Mutating a nanobody against an archaeal S-adenosylmethionine decarboxylase

The starting design is a nanobody that lays all three CDRs across a mostly helical face of S-adenosylmethionine decarboxylase from a Candidatus Aenigmatarchaeota archaeon.

Target sequence: MRNISREYEKEATIVLYECAKFPKDFKEMIEILNNIAELANVRIVSYCEHQHSNGAKSLAAIVEESNINLSEWLEYNTFIVRISSCNPNSNFEKVKSYLEKRLECKESKIDERKVQLYLNK

Starting nanobody: EVQLVESGGGLVQPGGSLRLSCAASGYSVDVRGQGWYRQAPGKGREFVAAINVAGRITYADSVKGRFTISRDNSKNTVYLQMNSLRAEDTAVYYCAAGLSSYRSPLYWGQGTQVTVSS

In silico complex, binder last:
Amino acid sequence: MRNISREYEKEATIVLYECAKFPKDFKEMIEILNNIAELANVRIVSYCEHQHSNGAKSLAAIVEESNINLSEWLEYNTFIVRISSCNPNSNFEKVKSYLEKRLECKESKIDERKVQLYLNK
Amino acid sequence: EVQLVESGGGLVQPGGSLRLSCAASGYSVDVRGQGWYRQAPGKGREFVAAINVAGRITYADSVKGRFTISRDNSKNTVYLQMNSLRAEDTAVYYCAAGLSSYRSPLYWGQGTQVTVSS
């Protein structure tokens, strides 16, 4: 029988469908990353960027509380944000609302989960 | 296209007040960090005030208590209310966008002159 820790990780996948305003370049991708971090109350430590052969941009960040990933899916006019944090006060709904307005998407969905940690016996 | 157009500059006596406006187009002012910078003749451009996407406001020490930044989303406009003006506030004031705790501005206006003199 596992001993339940009071600590856990929150994860969210936010999918923004039918986006009209993708970031123009990595400067704007990083701007979006910084705004997500501010809204989620997490601190960026480092990040890396990659442009795929079809022109789509990806950005992966390490934050003090875990990580953030941004992905463009240009063929589907879709933007995906994956964010995790061990900060119980992180509010991913504010992040979703910001992204809806910034990207001018027609629909968005958020899928959250809790990753339970267990103490050693 | 992102555009920033400042207005409201002018000549004012010491102790007076001015209100600068920055009309933004091509984006909504609440989805980017907004700020004001200034540049006096022969000097580098210096930070004055900013408001970020979460609404957190920061001022340079030299203007704290005298200047107020604000944002009106319905007019897509950012303001700088400048009170108790001093000769050292004389500068070209620039509206800026896309700044944050981690990043300098991505976009700049063309500037508006503020002159404080007797």

In CDR1, Arg32 forms salt bridges with target Glu28 and Glu31, Asp30 pairs with target Lys101, and Val31 rests against target Tyr98. CDR2 sits around target Glu38, while CDR3 reaches from target Lys27 to Ile44. Numbering runs sequentially along each chain, with no antibody scheme, and mutations are always in the binder.

Every structure and outcome here is computed, not measured. Each trial starts from the best design so far, called the reference, and is compared with it.

1. Tyr102 to Gln with Tyr107 to Lys: predicted to be a far worse binder. In CDR3, Tyr102 lies against target Asn34 and Ile44, and Tyr107 hydrogen-bonds to target Glu28. The mutant has no reliable pose, and neither change can be blamed alone.

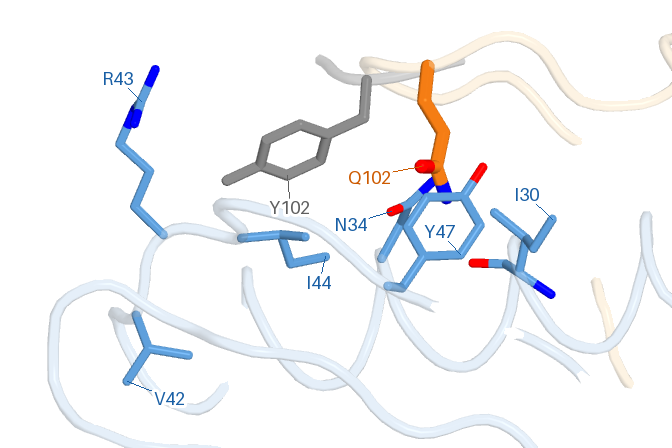
Tyr102 to Gln near target Asn34, Ile44 and Tyr47, with the old side chain gray, the new one orange and target residues blue. In every panel, a dashed line is a polar contact in that particular model; the text counts only contacts that most of the models share.

2. Honestly, the Ser100 to Thr plus Tyr102 to Ile mutant looks like an improvement in the prediction, and it becomes the reference. Ser100's hydrogen bond to target Asn34 gives way to a glancing contact, and Ile102 keeps none of the tyrosine's steady packing. These contacts don't explain the gain.

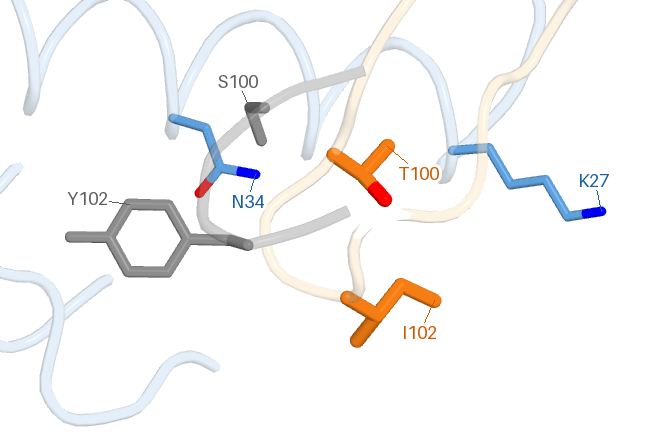
Ser100 to Thr and Tyr102 to Ile, with target Lys27 and Asn34.

3. The Tyr107 to Asn variant's predicted engagement with the target fades. The reference tyrosine hydrogen-bonds to target Lys24 and Glu28, which Asn is presumably too short to reach. Binder Arg32 also loses its salt bridge to target Glu28 and its packing against Glu31. New packing by binder Ala54 and Ile102 apparently can't compensate.

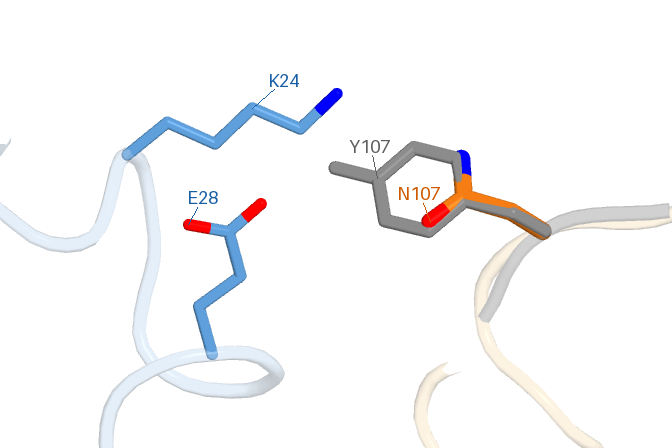
Tyr107 to Asn, with target Lys24 and Glu28.

4. Val53 to His with Tyr107 to Thr: a much worse binder, by prediction. Val53 in CDR2 nestles against target Asn35 and Leu39, where a larger, polar ring may fit badly. The Tyr107 hydrogen bonds are also at stake, and the mutant can't be placed with confidence.

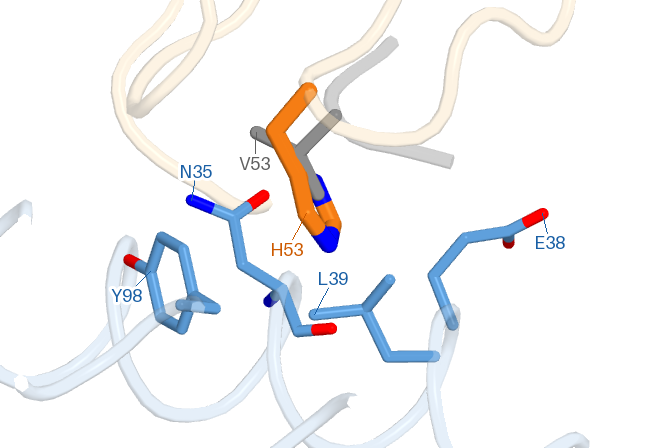
Val53 to His, with target Asn35, Glu38, Leu39 and Tyr98.

5. The Arg32 to Asn plus Val53 to His mutant looks like a big step backward in the model. No dependable pose emerges. Neutral Asn cannot form Arg32's salt bridges to target Glu28 and Glu31, though His53 could be responsible too.

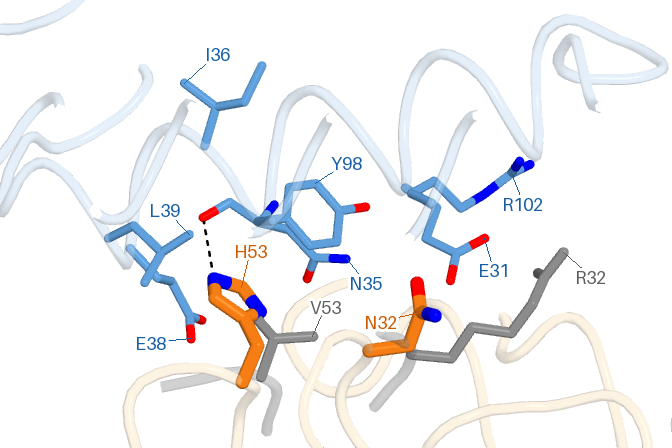
Arg32 to Asn and Val53 to His, with target Glu31, Asn35 and Leu39.

6. With Ser28 to Arg and Gly98 to Phe, modelled engagement drops sharply. Ser28 in CDR1 only grazes target Lys101, as Gly98 in CDR3 does target Glu31. A phenyl ring might crowd the loop, but the pose is too uncertain to tell.

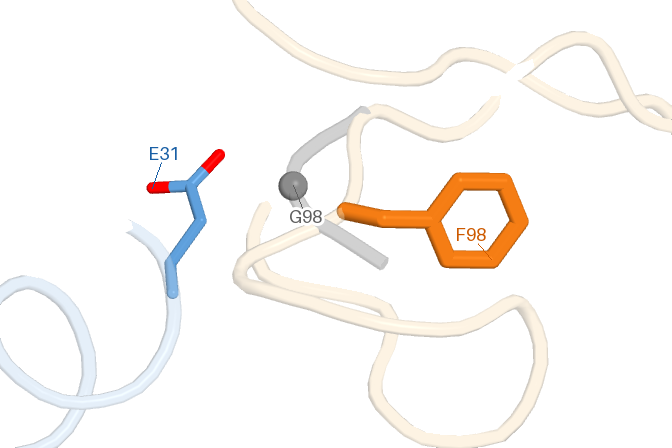
Gly98 to Phe, with target Glu31.

7. Ser101 to Thr with Tyr107 to Ile: expected to be a worse binder. Ser101's faint contact with target Asn34 goes, along with Tyr107's hydrogen bonds, which an Ile side chain cannot make. As in trial 3, binder Arg32 stops packing against target Glu31.

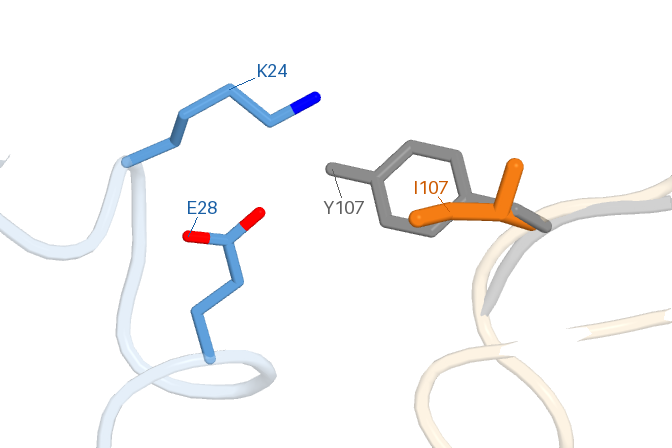
Tyr107 to Ile, with target Lys24 and Glu28.

8. Honestly, the Gly98 to Ala plus Tyr107 to Trp mutant looks like a large predicted setback. Ala adds a methyl near target Glu31, and Trp stays aromatic but lacks the hydroxyl suited to target Lys24 and Glu28. With no trustworthy pose, either could matter.

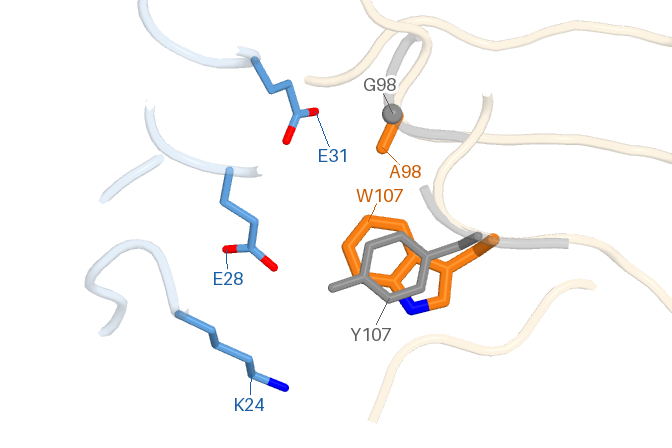
Gly98 to Ala and Tyr107 to Trp, with target Lys24, Glu28 and Glu31.

9. The Gly26 to Ser plus Leu99 to Trp variant's computed engagement falls steeply. Gly26 in CDR1 makes a backbone hydrogen bond to target Lys21, while Leu99 in CDR3 has no consistent partner. Either change might distort its loop, but the model offers no firm placement.

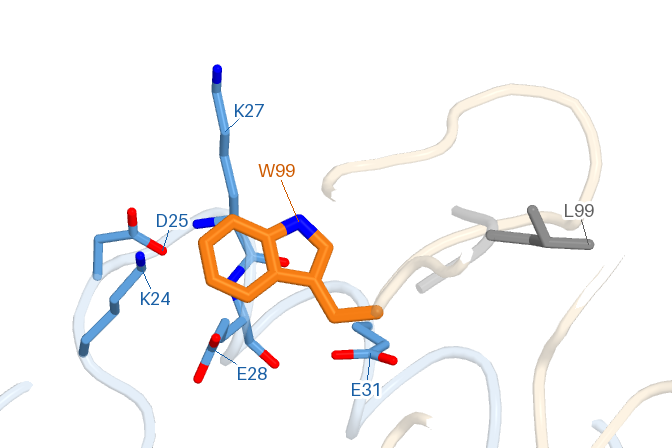
Leu99 to Trp, with target Lys27, Glu28 and Glu31.

10. Val31 to Asp with Leu106 to Asp: predicted to bind far worse. Val31 leans on target Tyr98, Lys101 and Arg102, and Leu106 in CDR3 on target Lys27, Glu28 and Glu31. The new pose is unresolved, but burying carboxylates, one beside two glutamates, is plausibly costly.

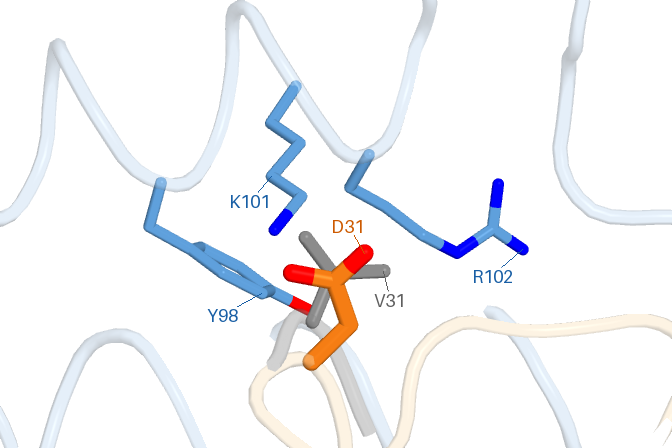
Val31 to Asp, with target Tyr98, Lys101 and Arg102.

11. The Asp30 to Ser plus Thr100 to Asn mutant looks like a long step backward as modelled. Ser cannot keep the salt bridge to target Lys101, whereas Thr100 only brushes target Asn34. That makes the lost charge a suspect, though it isn't tested alone and the docking is uncertain.

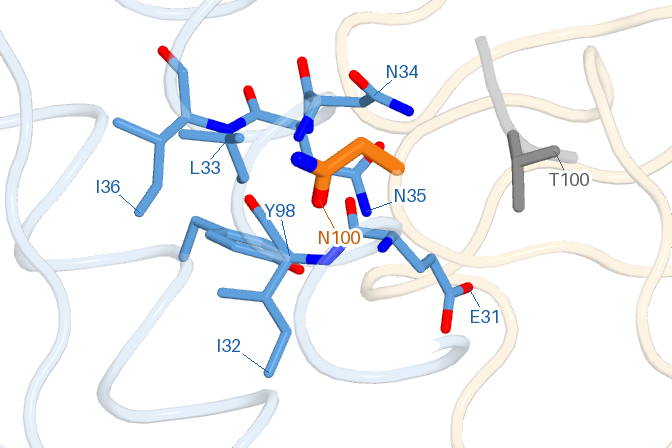
Thr100 to Asn, with target Glu31, Asn34 and Asn35.

12. The Arg56 to Gln variant's predicted engagement holds about steady, and the reference stays. This CDR2 residue loses its salt bridge to target Glu38, and binder Asn52 loses its hydrogen bond there. Perhaps offsetting that, binder Ala54 settles against target Glu38 and Leu39, and binder Val31 gains a backbone hydrogen bond to target Asn35.

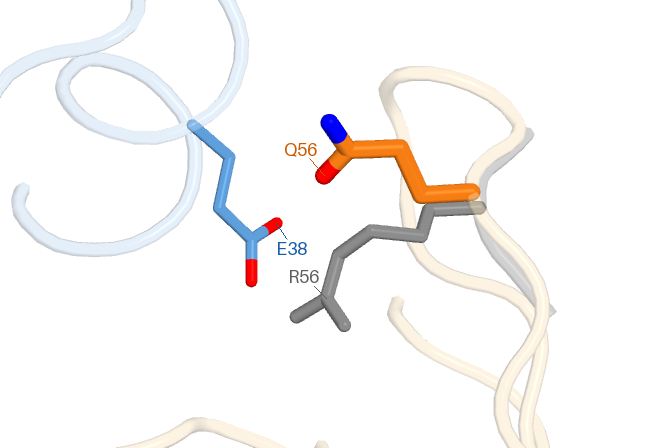
Arg56 to Gln, with target Glu38.

13. Gly55 to Asp: a better binder in the prediction, and the new reference. Neither residue makes lasting contact with the target from this CDR2 position, so the contacts give no explanation. An effect on loop shape is one possibility.

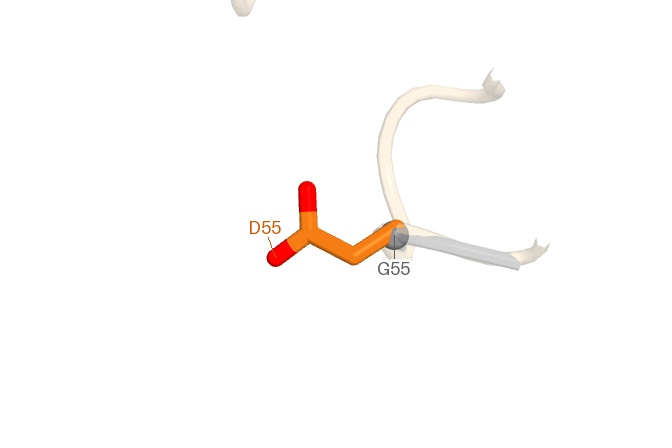
Gly55 to Asp, with no target residue close enough to draw.

14. Honestly, the Gly98 to Trp plus Tyr107 to Gln mutant looks like a major computed loss. It finds no convincing pose. Trp adds bulk near target Glu31, and Gln removes the ring that reaches target Lys24 and Glu28. Gly98 may need to stay small, but here too it changes alongside another residue.

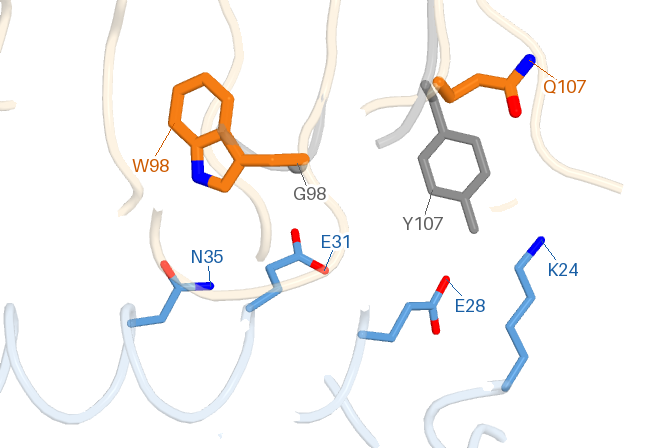
Gly98 to Trp and Tyr107 to Gln, with target Lys24, Glu28 and Glu31.

15. With Arg32 to Leu and Val53 to Thr, engagement is expected to fade badly. Leu removes the charge facing target Glu28 and Glu31, and Thr brings a hydroxyl to the patch at target Leu39. Both seem poor matches, though the new contacts can't be read reliably.

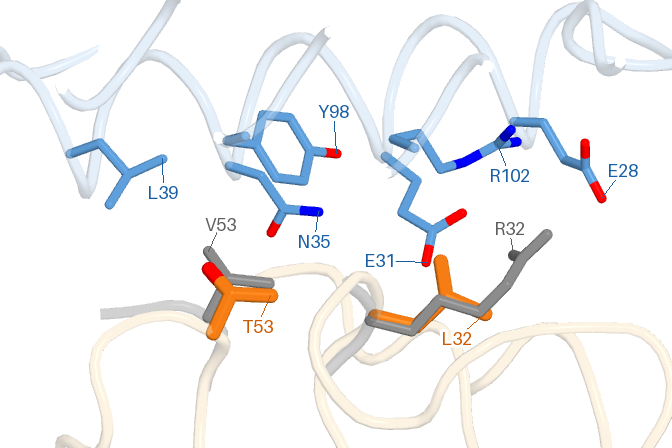
Arg32 to Leu and Val53 to Thr, with target Glu28, Glu31, Asn35 and Leu39.

16. Tyr107 to Met: modelled as a worse binder. The hydrogen bonds to target Lys24 and Glu28 vanish, and binder Arg32 again loses its packing against target Glu31. Together with the Asn result, this suggests the position needs both reach and a polar tip.

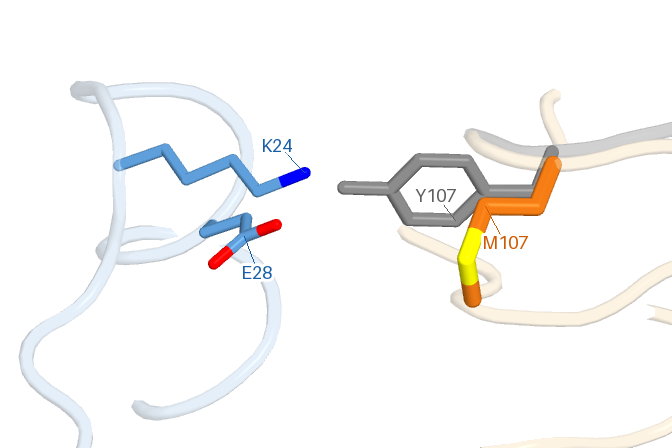
Tyr107 to Met, with target Lys24 and Glu28.

17. The Leu99 to Ile plus Arg103 to Leu mutant looks like an improvement in the model and becomes the reference. Arg103 in CDR3 touches target Ile30, while Leu covers both Ile30 and Lys27, and Ile99 skims target Asn34. Binder Ile102 gains packing against target Tyr47, and binder Val31 a backbone hydrogen bond to target Asn35, although target Glu38 loses the Asn52 hydrogen bond and Arg56 salt bridge. Better nonpolar packing is a plausible cause, but neither mutation is isolated.

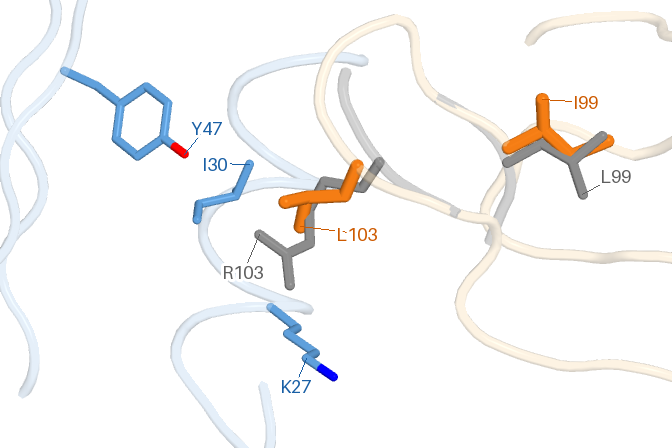
Leu99 to Ile and Arg103 to Leu, with target Lys27, Ile30 and Tyr47.

18. The Ser101 to Gln variant's computed engagement remains about level, so Ser stays. The side-chain hydrogen bond to target Asn34 is lost while the backbone one persists, suggesting that the hydroxyl is dispensable.

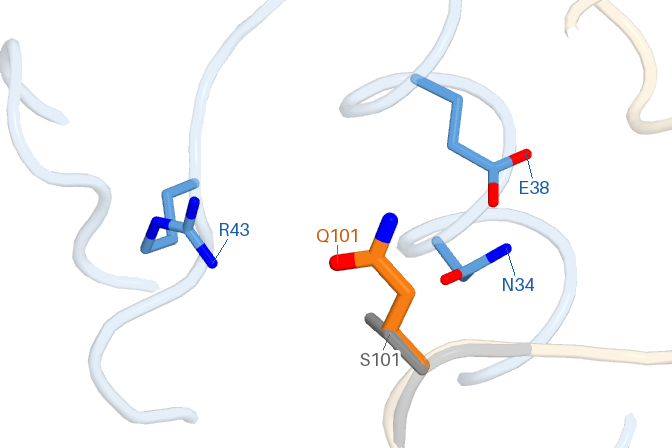
Ser101 to Gln, with target Asn34, Glu38 and Arg43.

19. Arg32 to His: predicted to be a worse binder. His still lies against target Glu31 and hydrogen-bonds to it, but the salt bridges to Glu28 and Glu31 disappear, as does binder Val31's packing against target Tyr98. A shorter, mostly neutral side chain seems a poor substitute at this acidic patch.

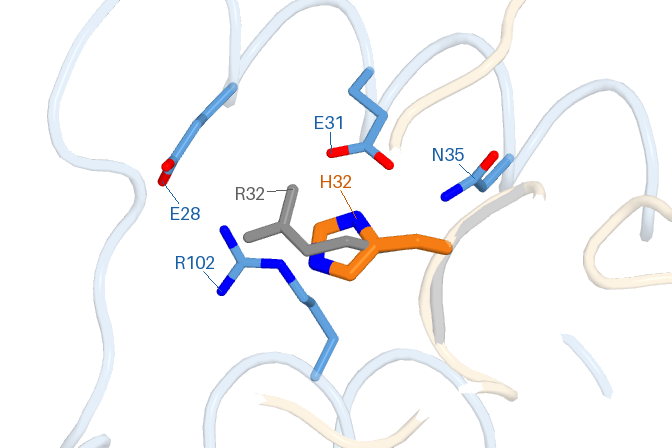
Arg32 to His, with target Glu28, Glu31, Asn35 and Arg102.

The best design overall comes from trial 17 and carries Gly55 to Asp, Leu99 to Ile, Ser100 to Thr, Tyr102 to Ile and Arg103 to Leu. It is predicted to bind far better than the start, with a confidently modelled interface.

Final nanobody: EVQLVESGGGLVQPGGSLRLSCAASGYSVDVRGQGWYRQAPGKGREFVAAINVADRITYADSVKGRFTISRDNSKNTVYLQMNSLRAEDTAVYYCAAGITSILSPLYWGQGTQVTVSS

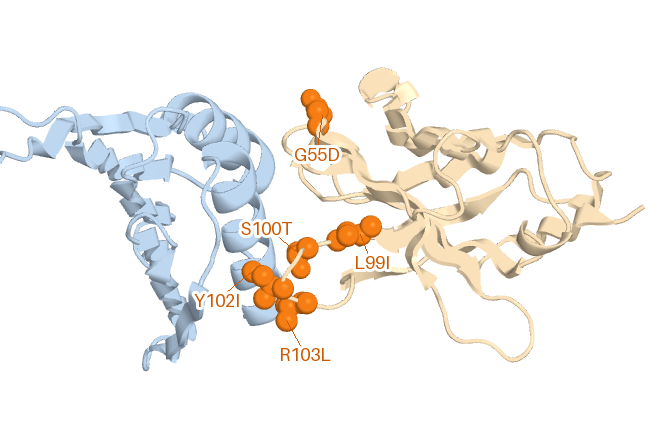
The final complex, with the target pale blue, the binder pale orange and side chains that differ from the start as orange spheres.

The predictions favor a long, positive side chain at binder position 32, facing target Glu28 and Glu31, and a tyrosine at 107 to hydrogen-bond to target Glu28. They also favor a CDR3 rich in aliphatic packing: Ile102, Leu103 and Leu106 together cover target Lys27, Ile30, Tyr47 and their neighbors, with Thr100 against target Glu31 and Asn34. Binder Asp55 helps without a steady contact, while positions 56 and 101 tolerate Gln.

On the weaker evidence of paired mutations, the predictions favor keeping binder Asp30 opposite target Lys101, compact nonpolar residues at 31 and 53, and glycine at 98. They disfavor replacing Tyr107, removing the charge at 32, and putting acids at the packing positions 31 and 106.